Target, a plasmid stabilization protein from the Bacteroidota/Chlorobiota group: MKIQLTKTFIDRLNKLVDFIAEDKPTTARKFKVDILNRINKLNKMYYRNRKSIHFNDDNIRELIFKGFKIIYKVYLKEKKIVIFAILKYEENVS

Starting antibody Fv, heavy chain (HC) and light chain (LC): VH: QVQLQQSGAEVMKPGASVKISCKGTGYNFAISSMEWVKQRPGHGLERIGEIEPFDGETNYNEKFRGKATFTADKSSKTAYMQLSSLTSEDSAVYYCARKNFELEALDYWGQGTSVTVSS VL: DVLMTQTPLSLPVSLGDQASISCRSSQSLYDEYLGTFLEWYLQKPGQSPKLLIYKVSNRASGVPDRFSGSGSGTDFTLKISRVEAEDLGVYYCFQSTHKPYTFGGGTKLEIK

Co-folded model of the target and the binder:
């Protein structure tokens, strides 16, 4: 499976990394590496993560990692995964 | 089939506000950014900014900060742009355009909404 | 902001001629993670813009193969191998590598 990172995902990730780096630069670098390494594991286990509650599409999945939600879409025919969002993970209790 | 339908032409007085709508159908509205583009005669195309309907996150060209405000309603599949404190410089055709999720390019455009500001 | 300079401003051609439009950016449009985001749009008279080329050289769906894009860094070119009457309009390049994303000033393709 080929993994594509979108501009939106990279922009959001870099904003998070920059925010952490203001006080904890080593932690920020580790965070970025850890996120990207976890994303690379999606190459083989892309359906094991939950369906996104934000979309009516079984191919849009959410990876929860380190308090963040990473949202991606699986294109099985094209053998591609598109990572398009990262946001703070919060339970919807309303 | 993908379709972007914008609201009709507006004739406005200086100092007023106007809200332009853009309804996007035939695709997953929530995951594709909606971009807004201004075109004045003789000035070509100018990107105003974008909204991500998924969570409402916006990005504006600094030139338009305070002038344009984007919102989106996922349930009605409609994006909105409000222009405030209108002047003659705001007289233009305004386009919405979908950023294709995979191409990351503006592959479908609305028909345009003409805004005319006259005294 | 990234300045996008298109030349020529106006390009009169005869039907069947080759046309070439240049787009130059004030800084490199290459990103080491994402690649290069340079697009070409055509706005025919009285119509909305239409995507022709994305990521420098990829034709959008339904775009004839007489259109080709090329370039890298700061220099980009759109070529039309055999101009047809339906190709009339204003061509815009657009960069979406660096915020704010910016259009070129446009090139009007007109038939002599």
């Amino acid at each position: 499976m080929k993994i594509q990172l979108t501009k939106t995902f990279i922009d959001r990730l870099n904003k998070l990394v920059d925010f952490i780096a203001e006080d904890k630069p080593t932690t920020a670098r580790k965070f970025k590496v850890d996120i990207l390494n976890r994303i690379n594991k999606l190459n083989k286990m892309y359906y094991r993560n939950r369906k996104s509650i934000h979309f009516n599409d079984d191919n849009i999945r959410e990876l929860i990692f380190k308090g963040f939600k990473i949202i991606y879409k699986v294109y099985l025919k094209e053998k591609k995964i598109v990572i398009f969002a990262i946001l703070k993970y919060e339970e919807n209790v309303s | 089939q993908v379709q972007l339908q914008q609201s009709g032409a507006e004739v406005m007085k200086p100092g007023a506000s106007v809200k332009i709508s853009c309804k996007g159908t035939g695709y997953n509205f929530a995951i594709s950014s909606m971009e807004w583009v201004k075109q004045r005669p003789g000035h070509g195309l100018e990107r105003i900014g974008e909204i991500e309907p998924f969570d409402g996150e916006t990005n504006y060209n600094e030139k338009f900060r305070g002038k344009a405000t984007f919102t989106a309603d996922k349930s009605s599949k409609t994006a909105y742009m409000q222009l405030s404190s209108l002047t003659s410089e705001d007289s233009a055709v305004y386009y919405c355009a979908r950023k294709n999720f995979e191409l990351e390019a503006l592959d479908y455009w609305g028909q345009g909404t003409s805004v005319t500001v006259s005294s | 902001d990234v300045l996008m300079t298109q030349t020529p401003l106006s390009l009169p051609v005869s039907l069947g001629d080759q046309a070439s439009i240049s787009c130059r950016s004030s800084q490199s449009l290459y990103d080491e993670y994402l690649g290069t985001f340079l697009e070409w749009y055509l706005q025919k008279p009285g119509q909305s813009p239409k995507l022709l080329i994305y990521k420098v050289s990829n034709r959008a769906s339904g775009v004839p193969d007489r259109f080709s894009g090329s370039g890298s860094g700061t220099d980009f070119t759109l070529k039309i191998s055999r101009v047809e009457a339906e190709d009339l309009g204003v061509y815009y390049c657009f960069q979406s590598t660096h915020k704010p994303y910016t259009f070129g000033g446009g090139t009007k393709l007109e038939i002599k």

The site combines a helix carrying K7, T8, D11, R12 and K15 with a largely hydrophobic patch around F55, V82, F84 and L87. Antibody residues are marked HC or LC, unmarked residues are the target's, and numbering is sequential along each chain. All structures and binding outcomes here are computed, and none has been tested experimentally. Each round mutates the parent, the best design so far.

## Round 1: HC E102→L

In CDR-H3, HC E102 forms a salt bridge with K80, touches Y75 and hydrogen-bonds to Q4 through its backbone. The change decreases predicted affinity. The antibody repositions, and leucine trades those contacts for F84, apparently a poor substitute for the charge pair.

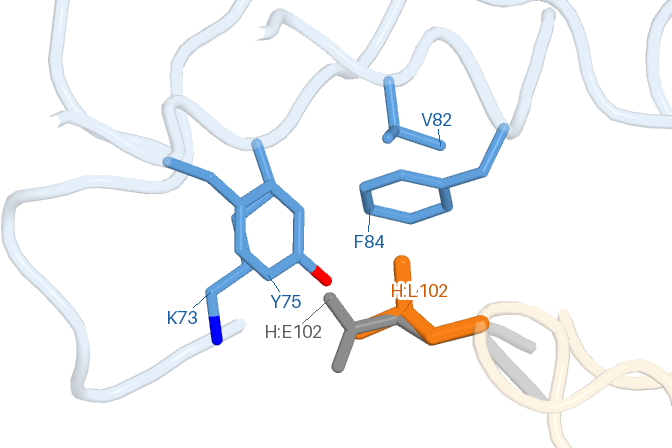
HC E102→L near K73, Y75, V82 and F84, with the old binder overlaid on the new pose (old side chain gray, new orange, target blue). Dashes in these pictures mark polar contacts in a single prediction; the description keeps to bonds found in a majority of the models.

## Round 2: LC F37→D

LC F37, in CDR-L1, rests against K7. Predicted affinity worsens sharply. No reliable binding pose emerges. Although aspartate could pair with lysine's charge, K7's long hydrocarbon stem may need the ring's cover.

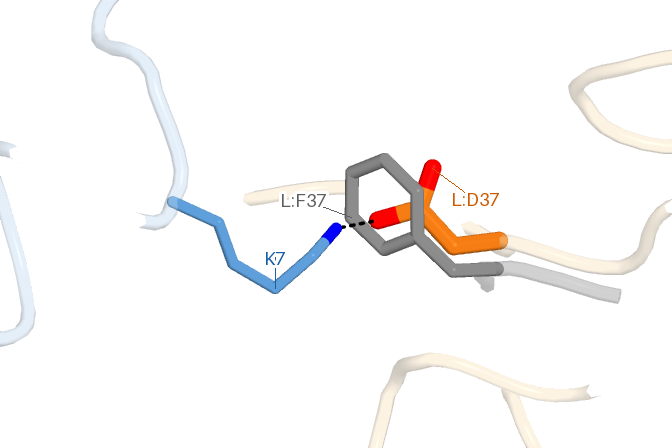
LC F37→D beside K7.

## Round 3: HC F101→Y

HC F101, in CDR-H3, lies against K73, Y75, V82 and F84. Tyrosine is expected to weaken binding. The complex cannot be modelled with confidence; perhaps this mostly nonpolar spot has no room for a hydroxyl.

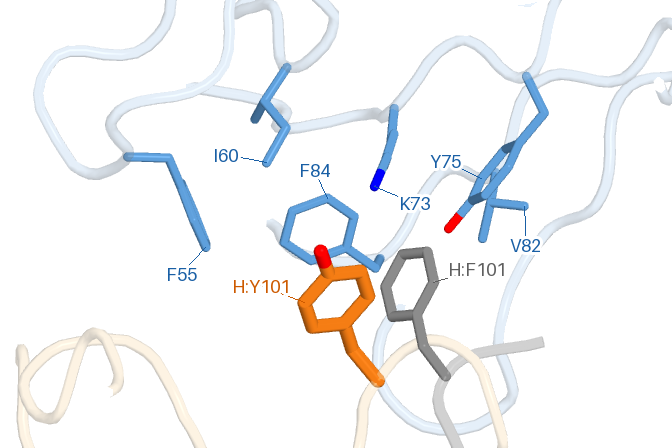
HC F101→Y with F55, I60, K73, Y75, V82 and F84.

## Round 4: HC E57→W

HC E57, in CDR-H2, makes a salt bridge with K15. Following the mutation, the antibody is predicted to bind more tightly, and it becomes the parent. The pose adjusts, and tryptophan spreads across D11, R12 and K15. Covering their side chains with a broad ring seems worth more than an exposed charge pair.

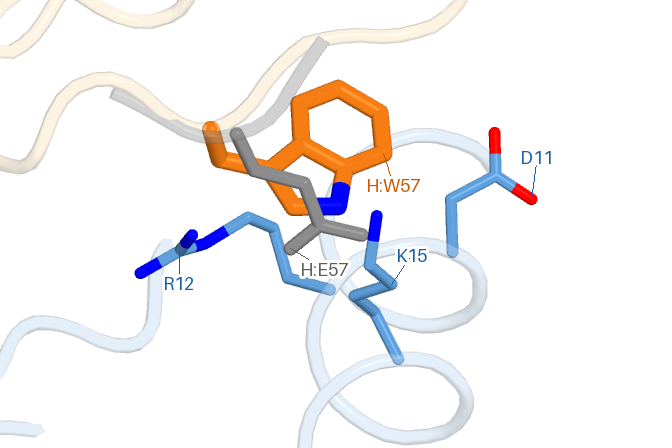
HC E57→W with D11, R12 and K15, the old binder overlaid on the new pose.

## Round 5: HC F101→I

In the new parent, HC F101 touches F55 and F84. Think of isoleucine as a predicted upgrade, which is carried forward. With another repositioning, it nestles against V82 and F84 while its backbone hydrogen-bonds to Q4. A compact, branched side chain probably fits better than either aromatic.

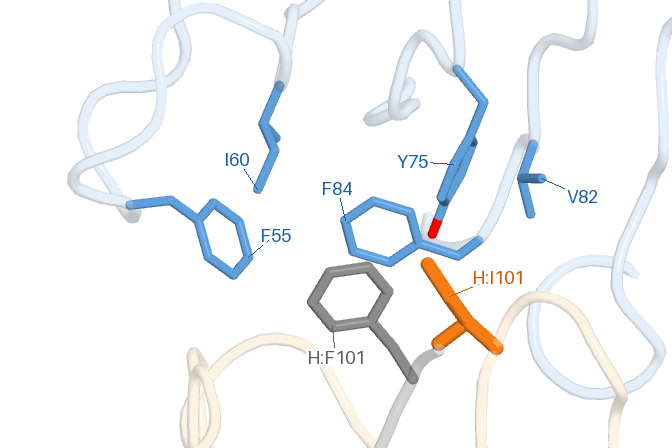
HC F101→I with F55, I60, Y75, V82 and F84.

## Round 6: HC F54→L/LC S96→A

HC F54, in CDR-H2, contacts H54, F55, I71, A85 and L87. LC S96, in CDR-L3, hydrogen-bonds to K7 through both backbone and side chain. The pair pushes predicted binding downward. Leucine retains only F55, and alanine only the backbone bond. Either loss could matter.

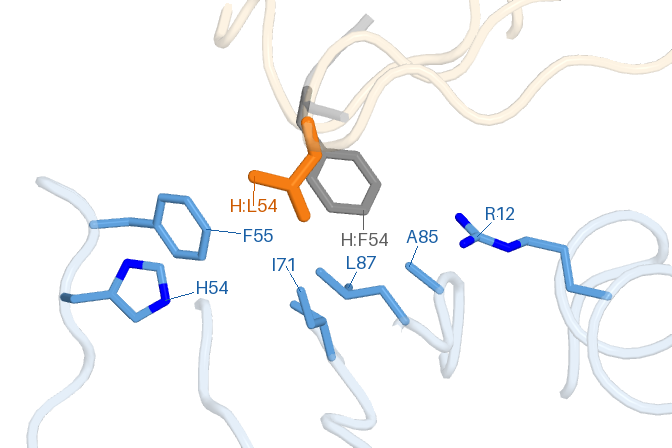
HC F54→L with R12, H54, F55, I71, A85 and L87.

## Round 7: HC E50→I

HC E50, in CDR-H2, hydrogen-bonds to T8 but sits near the similarly charged D11. The change leaves predicted affinity about the same, so the parent stays. Isoleucine only grazes T8; losing the bond may offset relief from repulsion.

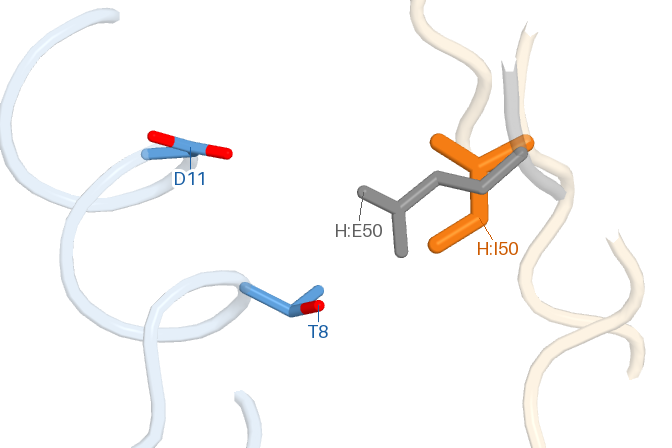
HC E50→I with T8 and D11.

## Round 8: HC D55→V

HC D55, in CDR-H2, forms a salt bridge with R12 and touches L87. Predicted affinity falls steeply. Valine keeps L87 but cannot pair with R12, and HC E50 and HC W57 lose hold of T8. The salt bridge likely anchors this loop.

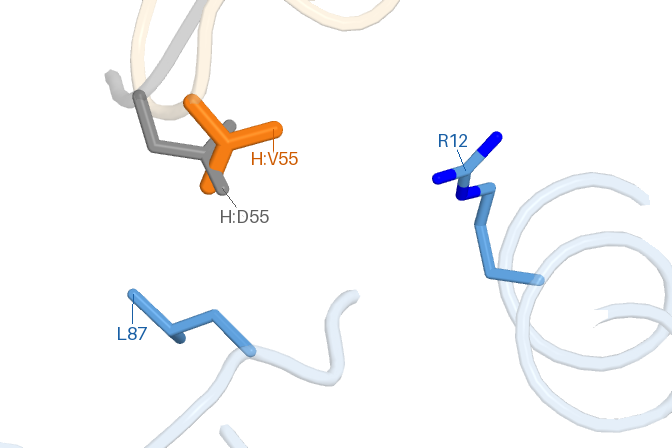
HC D55→V with R12 and L87.

## Round 9: HC D55→Y/LC Y101→K

The same R12 partner is replaced, along with LC Y101, a CDR-L3 residue that brushes K7 and D11. This pair is expected to weaken binding greatly. The antibody shifts, with HC Y55 reaching L16 and the backbone of I86 and K88, while the lysine finds no lasting partner. Losing the R12 bridge is again a plausible cause, though the lysine may contribute.

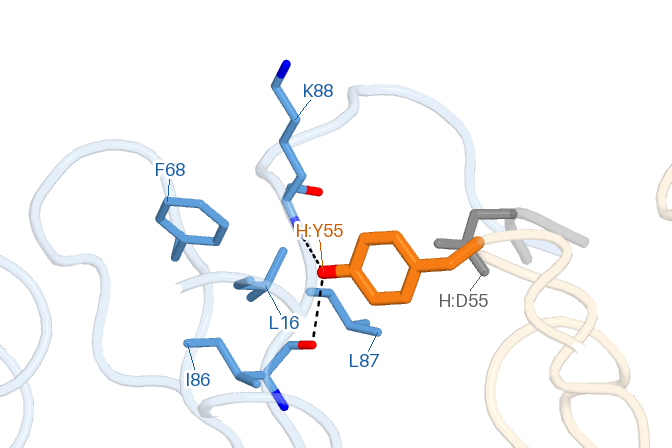
HC D55→Y with L16, F68, I86, L87 and K88, the old binder overlaid on the new pose.

## Round 10: HC W57→Y/HC N59→Y

HC W57 now covers T8, D11, R12 and K15, while nearby HC N59 skims D11 and K15. With both mutations, the antibody is predicted to bind less tightly. HC Y57 touches R12 and hydrogen-bonds to K15, but HC Y59 makes no stable contact. Reduced coverage of the helix may be responsible, although neither mutation is isolated.

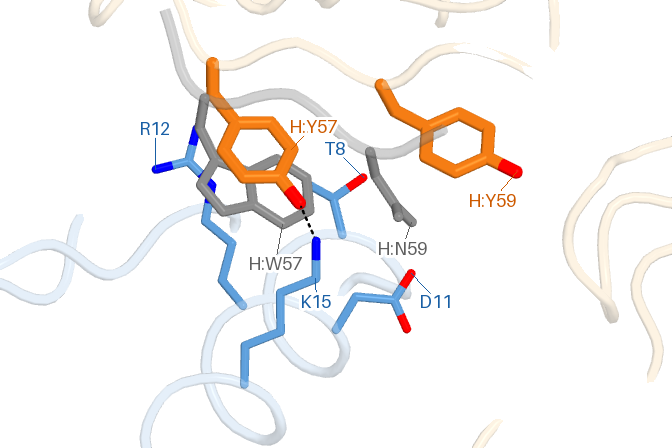
HC W57→Y/HC N59→Y with T8, D11, R12 and K15.

## Round 11: HC I31→L/LC S96→G

HC I31, in CDR-H1, leans on F55 and F84, and LC S96 still holds K7. The pair is a predicted upgrade and becomes the parent. Leucine keeps the same partners, glycine keeps only the backbone bond, and LC L34 gains L5. These contacts do not clearly explain the gain, but the serine hydroxyl appears dispensable here.

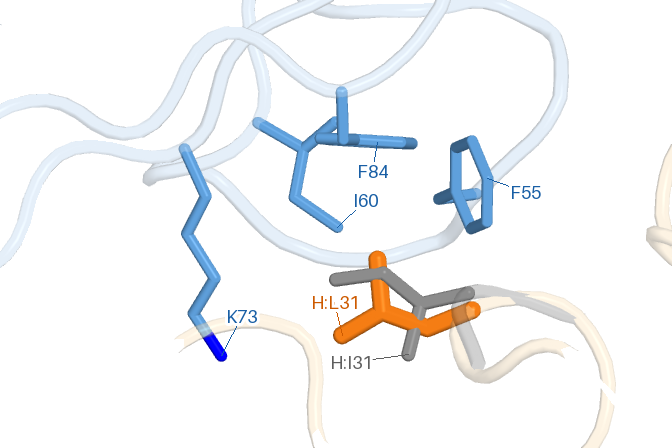
HC I31→L with F55, I60, K73 and F84.

## Round 12: HC E104→D/HC L106→R

In CDR-H3, HC E104 touches T6 and K7 and hydrogen-bonds to Q4 and the K7 backbone. HC L106 has no consistent target contact. Together the mutations push predicted binding upward, and both are kept.

Aspartate retains T6 and the K7 backbone bond, while arginine stays off the target. LC T97 and LC Y101 engage K7, and LC Y101 hydrogen-bonds to D11 as LC K99 loses its salt bridge there. The benefit may come indirectly through CDR-L3, from either mutation or both.

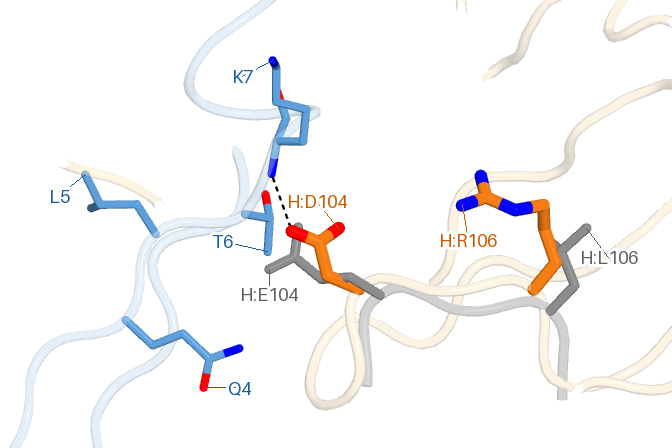
HC E104→D/HC L106→R with Q4, L5, T6 and K7.

## Round 13: HC K99→Q

HC K99, in CDR-H3, hydrogen-bonds to T8. The change decreases predicted affinity. Glutamine loses that bond and has only slight contact with K7, which also slips from LC T97 and LC Y101. New salt bridges elsewhere do not compensate, suggesting that the lysine helps organize this region.

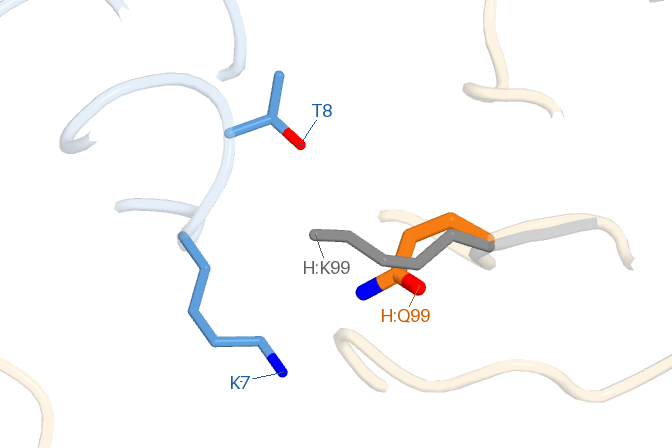
HC K99→Q with K7 and T8.

## Round 14: HC F54→L

HC F54 still spans H54, F55, I71, A85 and L87, and this time it changes alone. Predicted affinity is roughly maintained, and the parent stays. Leucine keeps H54, F55 and L87, which apparently suffices. Round 6's decline may therefore reflect LC S96→A, the combination or the different parent.

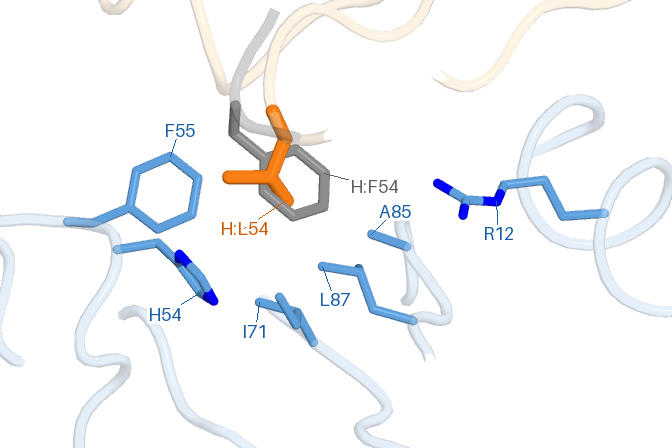
HC F54→L with R12, H54, F55, I71, A85 and L87.

## Round 15: HC I101→F

HC I101 sits against V82 and F84. Restoring phenylalanine is expected to weaken binding. The ring contacts K73 and F84 but misses V82, and HC L31 loses F84. As in rounds 3 and 5, an aromatic seems too bulky for the best fit.

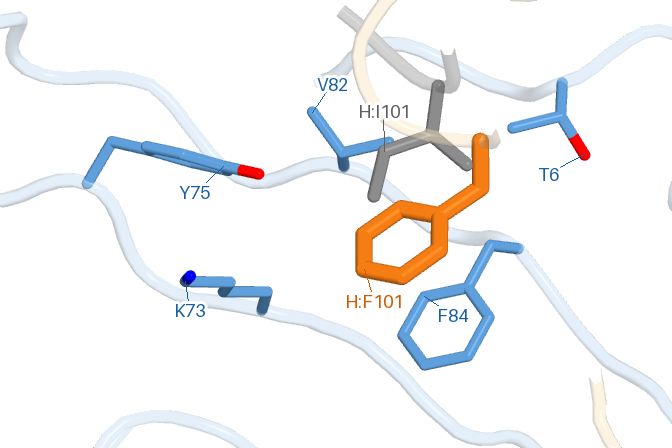
HC I101→F with T6, K73, Y75, V82 and F84.

## Round 16: HC W57→L/HC E102→D

HC W57 covers the helix from T8 to K15, while HC E102 bonds to Q4, pairs with K80 and touches Y75, close to the acidic E78. Following these mutations, the antibody is predicted to bind much less tightly. Leucine reaches only R12. Aspartate preserves the Q4 and K80 bonds but loses Y75. Both side chains may be too short, and their effects cannot be separated.

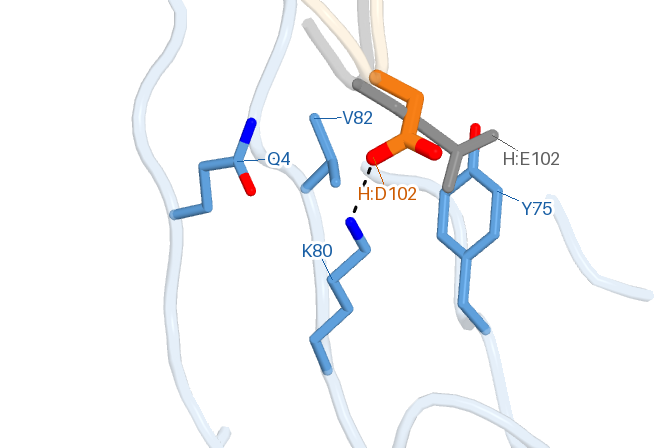
HC E102→D with Q4, Y75, K80 and V82.

## What the target wants

The best design comes from round 12. It carries HC I31→L/E57→W/F101→I/E104→D/L106→R and LC S96→G, and is predicted to bind far better than the start, with a confidently modelled interface.

Final sequence: VH: QVQLQQSGAEVMKPGASVKISCKGTGYNFALSSMEWVKQRPGHGLERIGEIEPFDGWTNYNEKFRGKATFTADKSSKTAYMQLSSLTSEDSAVYYCARKNIELDARDYWGQGTSVTVSS VL: DVLMTQTPLSLPVSLGDQASISCRSSQSLYDEYLGTFLEWYLQKPGQSPKLLIYKVSNRASGVPDRFSGSGSGTDFTLKISRVEAEDLGVYYCFQGTHKPYTFGGGTKLEIK

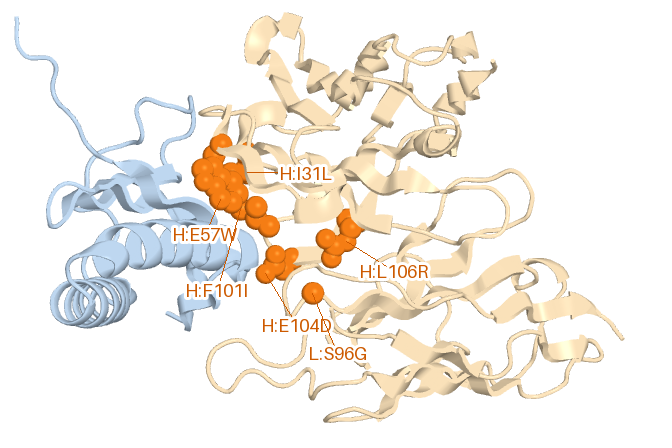
The final complex, with the target pale blue, the antibody pale orange and the mutated side chains as orange spheres.

Along the helix, the predictions favor broad coverage with specific polar anchors: tryptophan at HC 57, aspartate at HC 55 for R12, lysine at HC 99 for T8, and phenylalanine at LC 37 against K7. Beside the strands, they favor glutamate at HC 102 for K80.

On the hydrophobic patch, they favor compact isoleucine at HC 101, with phenylalanine or leucine acceptable at HC 54. HC L31, HC D104, HC R106 and LC G96 are supported only in their pairs.

The models argue against aromatics at HC 101, an acid at LC 37 and removing the acids that pair with R12 and K80. Shrinking HC W57 also looks risky, though it was only tried alongside other mutations.